The target is a secreted protein from Allokutzneria, possibly just one domain of it.

Target sequence: MRKQATVLGLAAVIAGATFLAPGTALASTQNCQTHSNGKVCAHKTGNNIEITYSKTGGGEVWVKLGYRQGTAYKFDNTYMPVRSGQSRTVKLPFSAVRNTCVQGAVLPEGSAVANALKSKSFACS

Starting minibinder: MSEKLYNEMIDELIDFFDKNIKDKKIAKKVKKSLKELADSDYEKSKSFSDNQLFQLLVDIVKEQGFDLSKEARPMYKIFRKYVEKDKKAQ

Predicted complex (target, then binder):
Amino acid sequence: MRKQATVLGLAAVIAGATFLAPGTALASTQNCQTHSNGKVCAHKTGNNIEITYSKTGGGEVWVKLGYRQGTAYKFDNTYMPVRSGQSRTVKLPFSAVRNTCVQGAVLPEGSAVANALKSKSFACS
Amino acid sequence: MSEKLYNEMIDELIDFFDKNIKDKKIAKKVKKSLKELADSDYEKSKSFSDNQLFQLLVDIVKEQGFDLSKEARPMYKIFRKYVEKDKKAQ
Repeated sequence: MRKQATVLGLAAVIAGATFLAPGTALASTQNCQTHSNGKVCAHKTGNNIEITYSKTGGGEVWVKLGYRQGTAYKFDNTYMPVRSGQSRTVKLPFSAVRNTCVQGAVLPEGSAVANALKSKSFACS
Repeated sequence: MSEKLYNEMIDELIDFFDKNIKDKKIAKKVKKSLKELADSDYEKSKSFSDNQLFQLLVDIVKEQGFDLSKEARPMYKIFRKYVEKDKKAQ
């Protein structure tokens, strides 16, 4: 039984998150900001934050997905490839902090953290 | 991806991780999970894009406790080899 996606709850539900459910697709359209080669979206779901990067231009890039809360960044530990026409989604543990804005963040390999591509801010109150 | 190529890819990934995971308990869990994917989930895999399938493979390995920060690129190289073989066979 552990082989069925319960152990893969994050993976089975969120593997190619744009695939698994209409709600996941709707969630990936929240707090979005368009950048020159793609769109960054993020939203809170339970005790997690989901971050989606949807690449619309440029060549293949390796990215870490994460978030900024206040001035602190947290990223997944793995760079993953994304090509034009593809999306990447991660779900990370997240606890809201009162009066502290959150943004999804996408860090291209080789870029400084401060230059990460960001979603619109949310959860500011 | 054809079922033959899918199974060959999974076998090559199992061999890769058997050589590259030092913690034998984690290596065994990774091997078991990849074999279970090959044995029971091919029909689901047909509905995934290549990008979604690679993400699923990564997530399976990470769920077993292995840090992929160094291995994701060679893992992707193996994956792409089979994607390209499948395209040529069509």

All structures and binding outcomes here come from computation, and none has been measured.

What is the expected affinity change for the binder mutant F48W/R80L? None to speak of. In a binder loop, F48 rests against target F19, while the larger W48 finds no lasting contact. In helix 4, L80 removes a positive charge from beside target R83 and only grazes that residue. Lost packing and relieved repulsion may cancel, or neither may matter much. The starting design remains the parent.

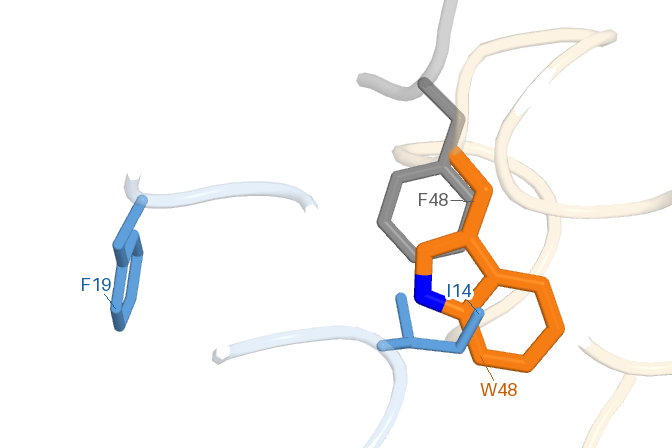
F48W near target I14 and F19, with the old side chain in gray, the new one in orange and target residues in blue. These views use one predicted model apiece and draw its polar contacts as dashes; only those that persist from model to model count as bonds in the text.

Does N51D/F54W, in helix 3, give the target a stronger partner? No, it is predicted to give a weaker one. D51 turns the hydrogen bond with target R88 into a salt bridge, but W54 keeps only target P81, whereas F54 also packed on M80. The binder shifts, separating its Q55 from target R88 and its V58 from M80. The bulkier ring may fit this nonpolar patch poorly. The parent stays.

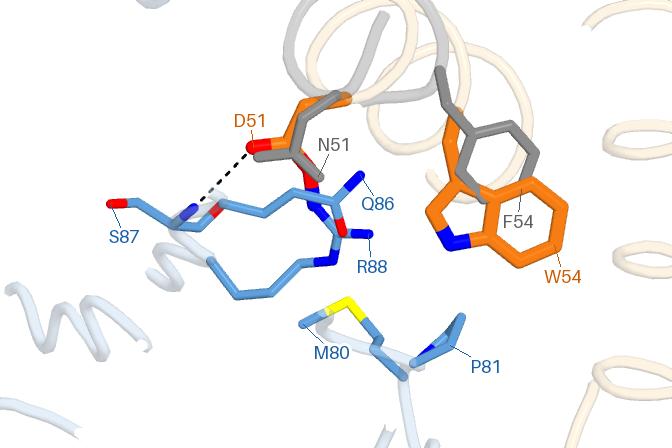
N51D/F54W with target M80, P81, Q86, S87 and R88.

Is F54Y/R73Y tolerated without loss of affinity? No, the predicted loss is large, and the mutant cannot be placed reliably on the target. In the parent, F54 covers target M80 and P81, while R73 in helix 4 lies against target W62 and pairs with E109. Y54 adds a hydroxyl at a nonpolar patch, and Y73 cannot form the salt bridge. Either could be responsible, and neither is kept.

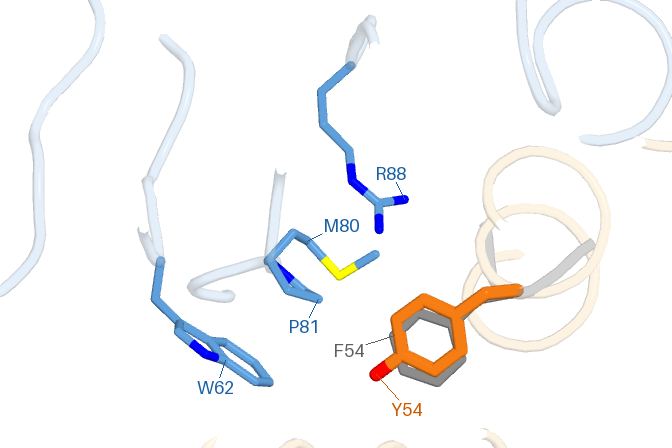
F54Y laid onto the parent's pose, with target W62, M80, P81 and R88.

Suppose D59P/Y76M were present. Would the binder be poorer? Yes, it is predicted to be far poorer, with no trustworthy binding position. D59 touches target A11 from helix 3, which a proline could distort. Y76 in helix 4 packs on target W62 and P81 and hydrogen-bonds to E60, and methionine offers neither its ring nor its hydroxyl. The parent is unchanged.

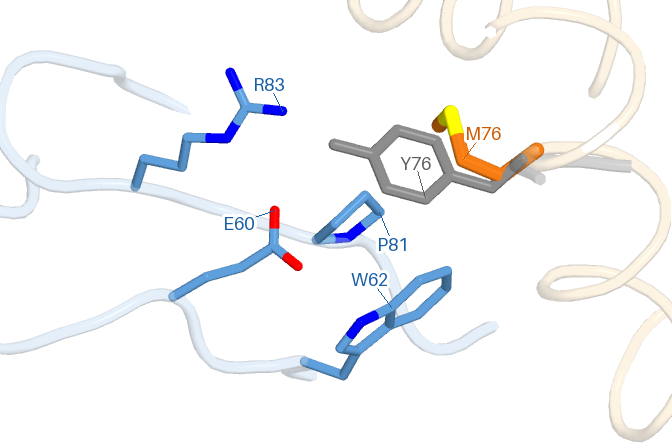
Y76M with target E60, W62, P81 and R83.

What happens to binding with K62H/E63Y, both in helix 3? Predicted binding gets weaker. K62 forms a salt bridge with target D76, whereas H62 packs and hydrogen-bonds with N77. Y63 reaches target V13, where E63 had no regular partner, but binder N51 loses its hydrogen bond to target R88. The new contacts seem a poor exchange for the old, and the mutant is dropped.

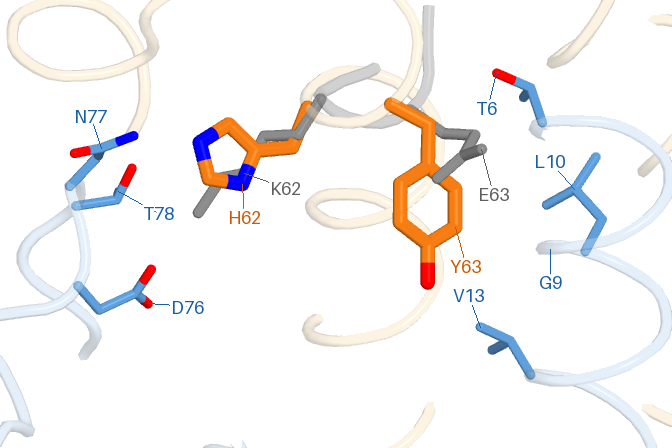
K62H/E63Y with target residues including V13, D76 and N77.

What affinity change is expected for D50E/A72I? An increase. In helix 4, A72 only brushes target W62, T78 and Y79, while I72 packs against W62 and T78. In helix 3, E50 just reaches target R83 and Q86, with which D50 had no stable contact. A larger hydrophobic side chain filling space beside W62 is the likelier cause, though the mutations are not tested separately. This mutant becomes the parent.

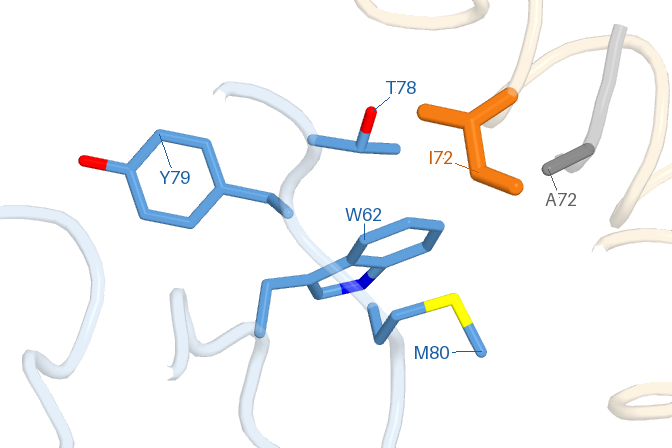
A72I with target W62, T78, Y79 and M80.

Does Y6R/L68Y make a stronger partner than this parent? No, an equivalent one is predicted. Position 6 in helix 1 stays off the interface. In a loop, Y68 packs and hydrogen-bonds with target T78, which L68 only skims, and binder E50 gains a hydrogen bond to target Q86. However, binder I72 leaves T78 and N51 loses a hydrogen bond to target R88. The gains and losses appear to balance, and the parent is retained.

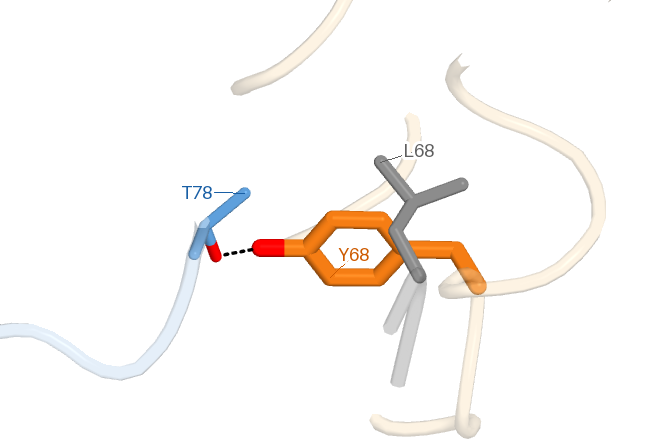
L68Y with target T78.

Is L37F/S69P tolerated without loss of affinity? No, the model has affinity falling. L37 in helix 2 lightly touches target L10, and S69 in a loop lightly touches target N77 and T78. Neither replacement holds a contact. Binder D67 engages N77 and T78 more closely, while L56 comes away from target L10. Proline may constrain the loop awkwardly, but the cause is uncertain. Both mutations are discarded.

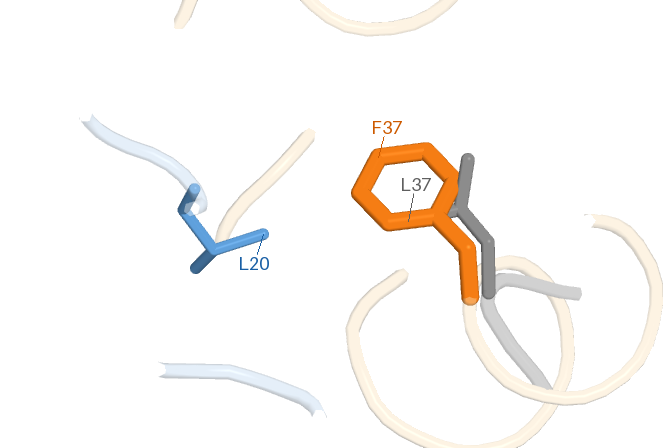
L37F with target L20, the parent laid onto the mutant's pose.

Suppose L56I were present. Would the binder be poorer? No, it is predicted to be better. L56 in helix 3 packs on target L10, whereas I56 has no persistent target contact and the binder sits differently. This lone mutation accounts for the gain, but the contacts do not explain it. I56 is carried forward.

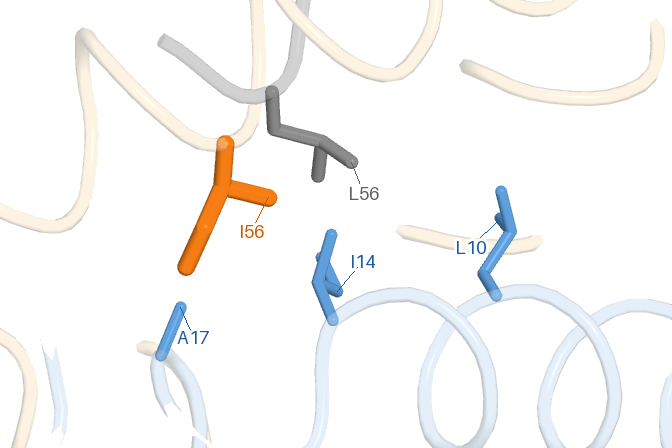
L56I with target L10, I14 and A17.

What happens to binding with D39E/I72V? In the model it weakens. D39 in helix 2 touches target K3, and E39 does not. V72 still packs on target W62 and T78, but with one carbon fewer it may fill the space less well. Binder Q55 also trades its hydrogen bond to the target T89 backbone for one to R88. Either mutation could carry the cost, so the parent keeps D39 and I72.

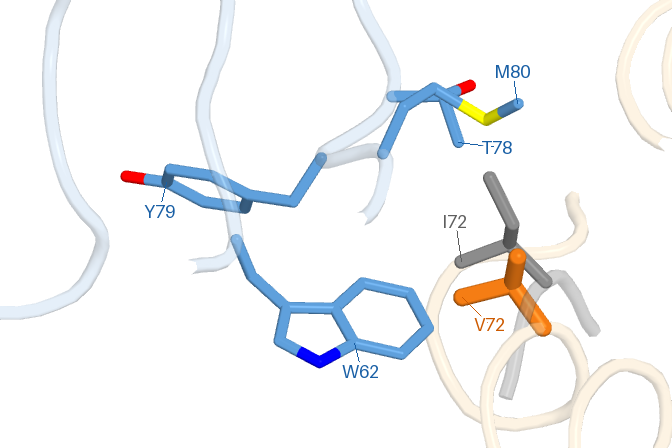
I72V with target W62, T78, Y79 and M80.

What is the expected affinity change for F54Y/Y76M? A large decrease. Y54 leaves target M80 and only grazes P81 and R88. M76 retains P81 but gives up target W62 and E60. Binder R80 now pairs with E60, while V58 loses target M80 and N51 loses its backbone hydrogen bond to R88. The original rings seem to seat the binder around P81, though their separate contributions are unknown. The parent stands.

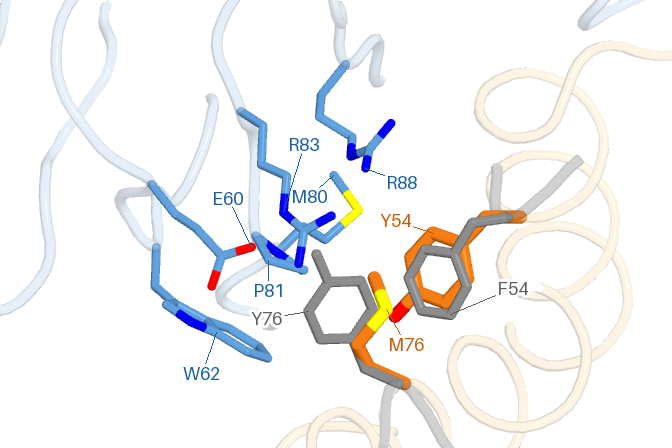
F54Y/Y76M with target E60, W62, M80, P81, R83 and R88.

Does F54V/L68H give the target a stronger partner? No, a much weaker one is predicted. The small V54 touches target P81 and R88 but misses M80. H68 hydrogen-bonds to target N77 and T78, and binder E50 bonds with target R83 and Q86. Meanwhile, binder N51, Q55 and I72 lose contacts with target R88, T89 and T78, respectively. Extra polar contacts apparently cannot make up for a disturbed central fit, and the mutant is set aside.

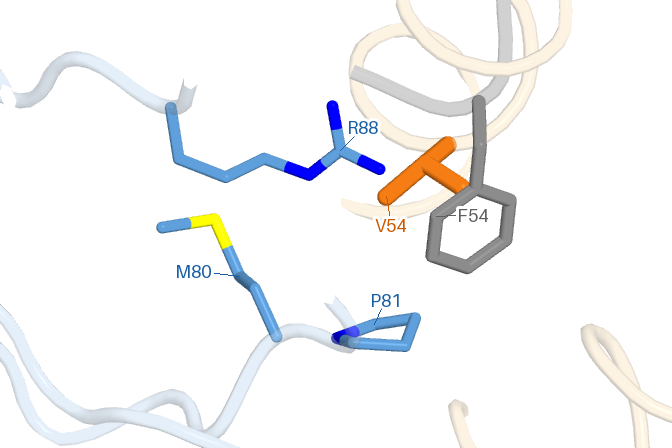
F54V with target M80, P81 and R88.

Is D41N/D59M tolerated without loss of affinity? No, predicted affinity drops. Loop position 41 has no target partner before or after. M59 packs on target L10 and I14, where this parent's D59 has no lasting contact, and binder K62 gains a hydrogen bond to target T78. These added contacts do not explain the decline. The parent keeps both aspartates.

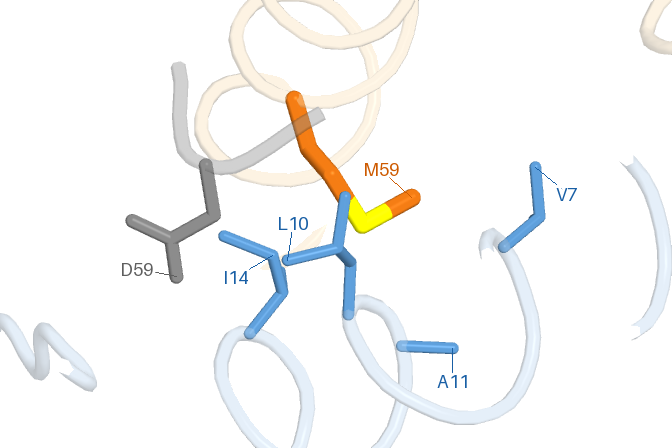
D59M with target V7, L10, A11 and I14.

Suppose A38K/I60L were present. Would the binder be poorer? No, the model makes it a better one. Neither position 38 in helix 2 nor position 60 in helix 3 holds a target contact, before or after. The binder's position changes, perhaps through altered packing of its own helices, but no contact accounts for the gain. Both mutations pass into the parent.

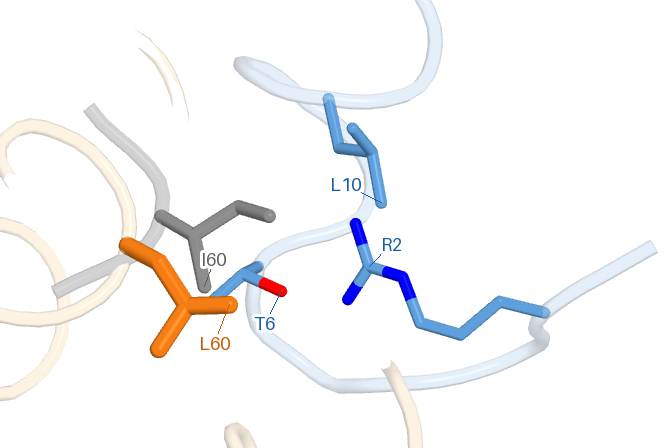
I60L with target R2, T6 and L10.

What happens to binding with S47W/N51Y? Predicted binding gets much weaker. In a loop, W47 reaches target A15, where S47 had no partner. N51 hydrogen-bonds to the target S87 backbone and to R88, whereas Y51 merely packs on Q86 and S87. This target strand probably suits a compact polar side chain better than a bulky ring, though W47 may share the blame. Neither is kept.

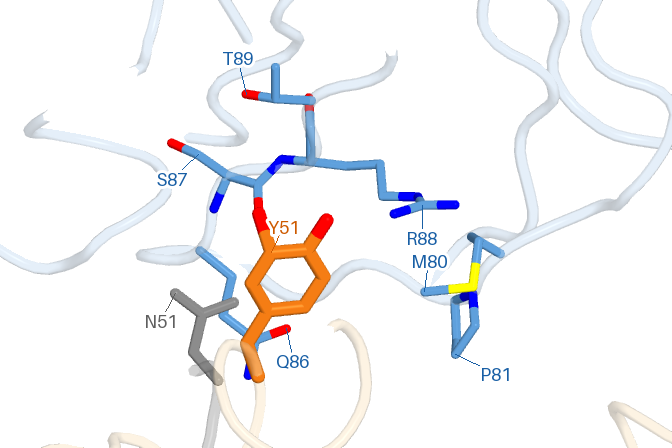
N51Y with target residues including Q86, S87 and R88.

What affinity change is expected for P74E/E84K? A large decrease. Both positions lie in helix 4, and neither engages the target in parent or mutant. Yet binder N51, Q55 and D67 lose hydrogen bonds to target R88, T89 and N77, respectively, while Q55 gains one to R88 and K62 one to N77. The effect seems indirect, perhaps because P74 helps set the shape of the helix. The parent remains.

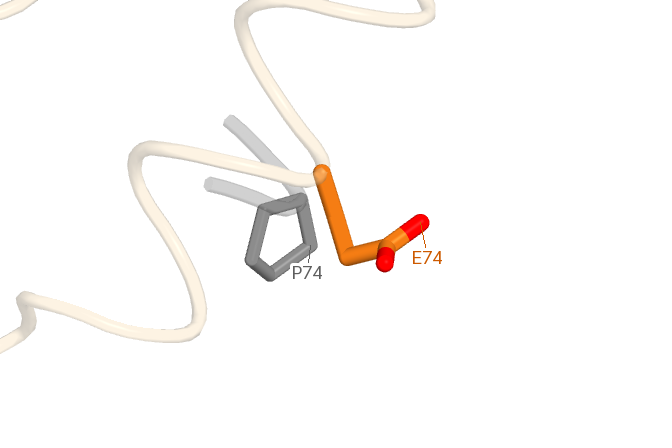
P74E, with no target residue close enough to draw.

Does E43Y/L53F give the target a stronger partner? Yes, a stronger one is predicted. Neither loop position 43 nor position 53 in helix 3 has a regular target contact, before or after. As the binder resettles, its Q52 hydrogen-bonds to the target S87 backbone, I56 packs on target I14, and I72 takes over target M80 from F54. The new aromatic residues may help by repositioning others. This mutant becomes the parent.

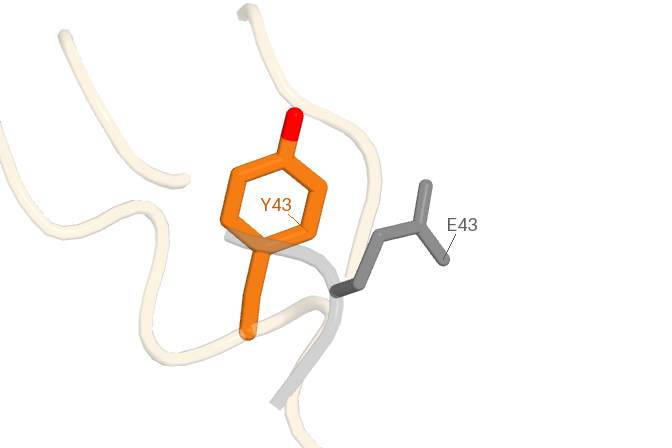
E43Y, with the parent laid onto the mutant's pose and no target residue close enough to draw.

Is Q52T/D67T tolerated without loss of affinity? No, the computed loss is large. Q52 in helix 3 packs and hydrogen-bonds with target S87, which the shorter T52 no longer holds. In the loop, T67 only brushes target N77, where D67 made a hydrogen bond. Binder N51 also loses the target G85 backbone, and I56 loses target I14. Threonine seems to lack the reach or geometry needed at one or both sites, so the parent is kept.

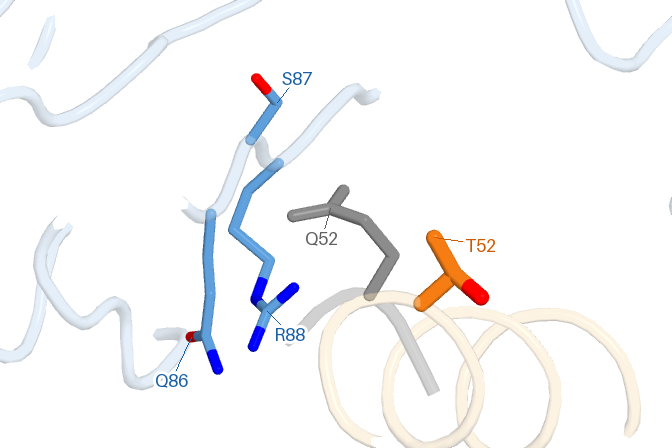
Q52T with target Q86, S87 and R88.

The best design overall carries A38K/E43Y/D50E/L53F/L56I/I60L/A72I. It is predicted to bind far better than the start, with a confidently modelled interface.

Final sequence: MSEKLYNEMIDELIDFFDKNIKDKKIAKKVKKSLKELKDSDYYKSKSFSENQFFQILVDLVKEQGFDLSKEIRPMYKIFRKYVEKDKKAQ

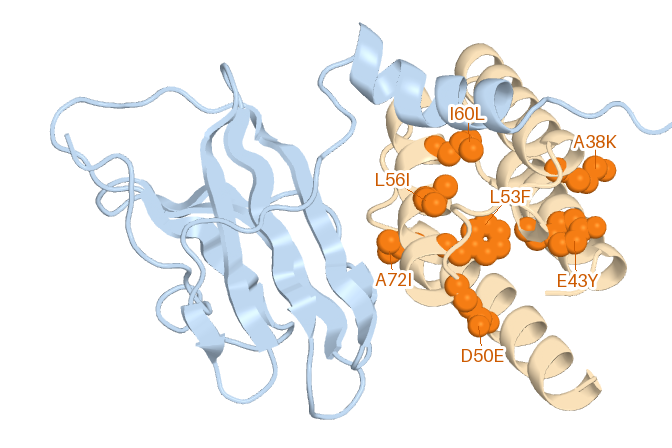
The final complex, with the target in pale blue, the binder in pale orange and side chains that differ from the start as orange spheres.

For this target, the predictions favor hydrophobic cover over W62, T78, M80 and P81. The binder supplies it with phenylalanine at 54, valine at 58, isoleucine at 72 and tyrosine at 76, whose hydroxyl also bonds to target E60 and R83. Around this center they favor amide side chains at binder positions 51, 52 and 55, along the target strand from G85 to T89. They also favor binder K62 and R73 opposite target D76 and E109, and binder D67 beside target N77. Binder L37 and I56 add nonpolar contact with target L10 and I14.

The predictions argue against tryptophan, tyrosine or valine at binder position 54, methionine at 76, and giving up the hydrogen bonds at 51, 52 and 67, although each of these is tested alongside another mutation. Added contacts at 59, 63 or 68 bring no predicted gain in the mutants tried. Positions away from the interface also deserve care, since the model favors the pairs A38K/I60L and E43Y/L53F and strongly disfavors P74E/E84K.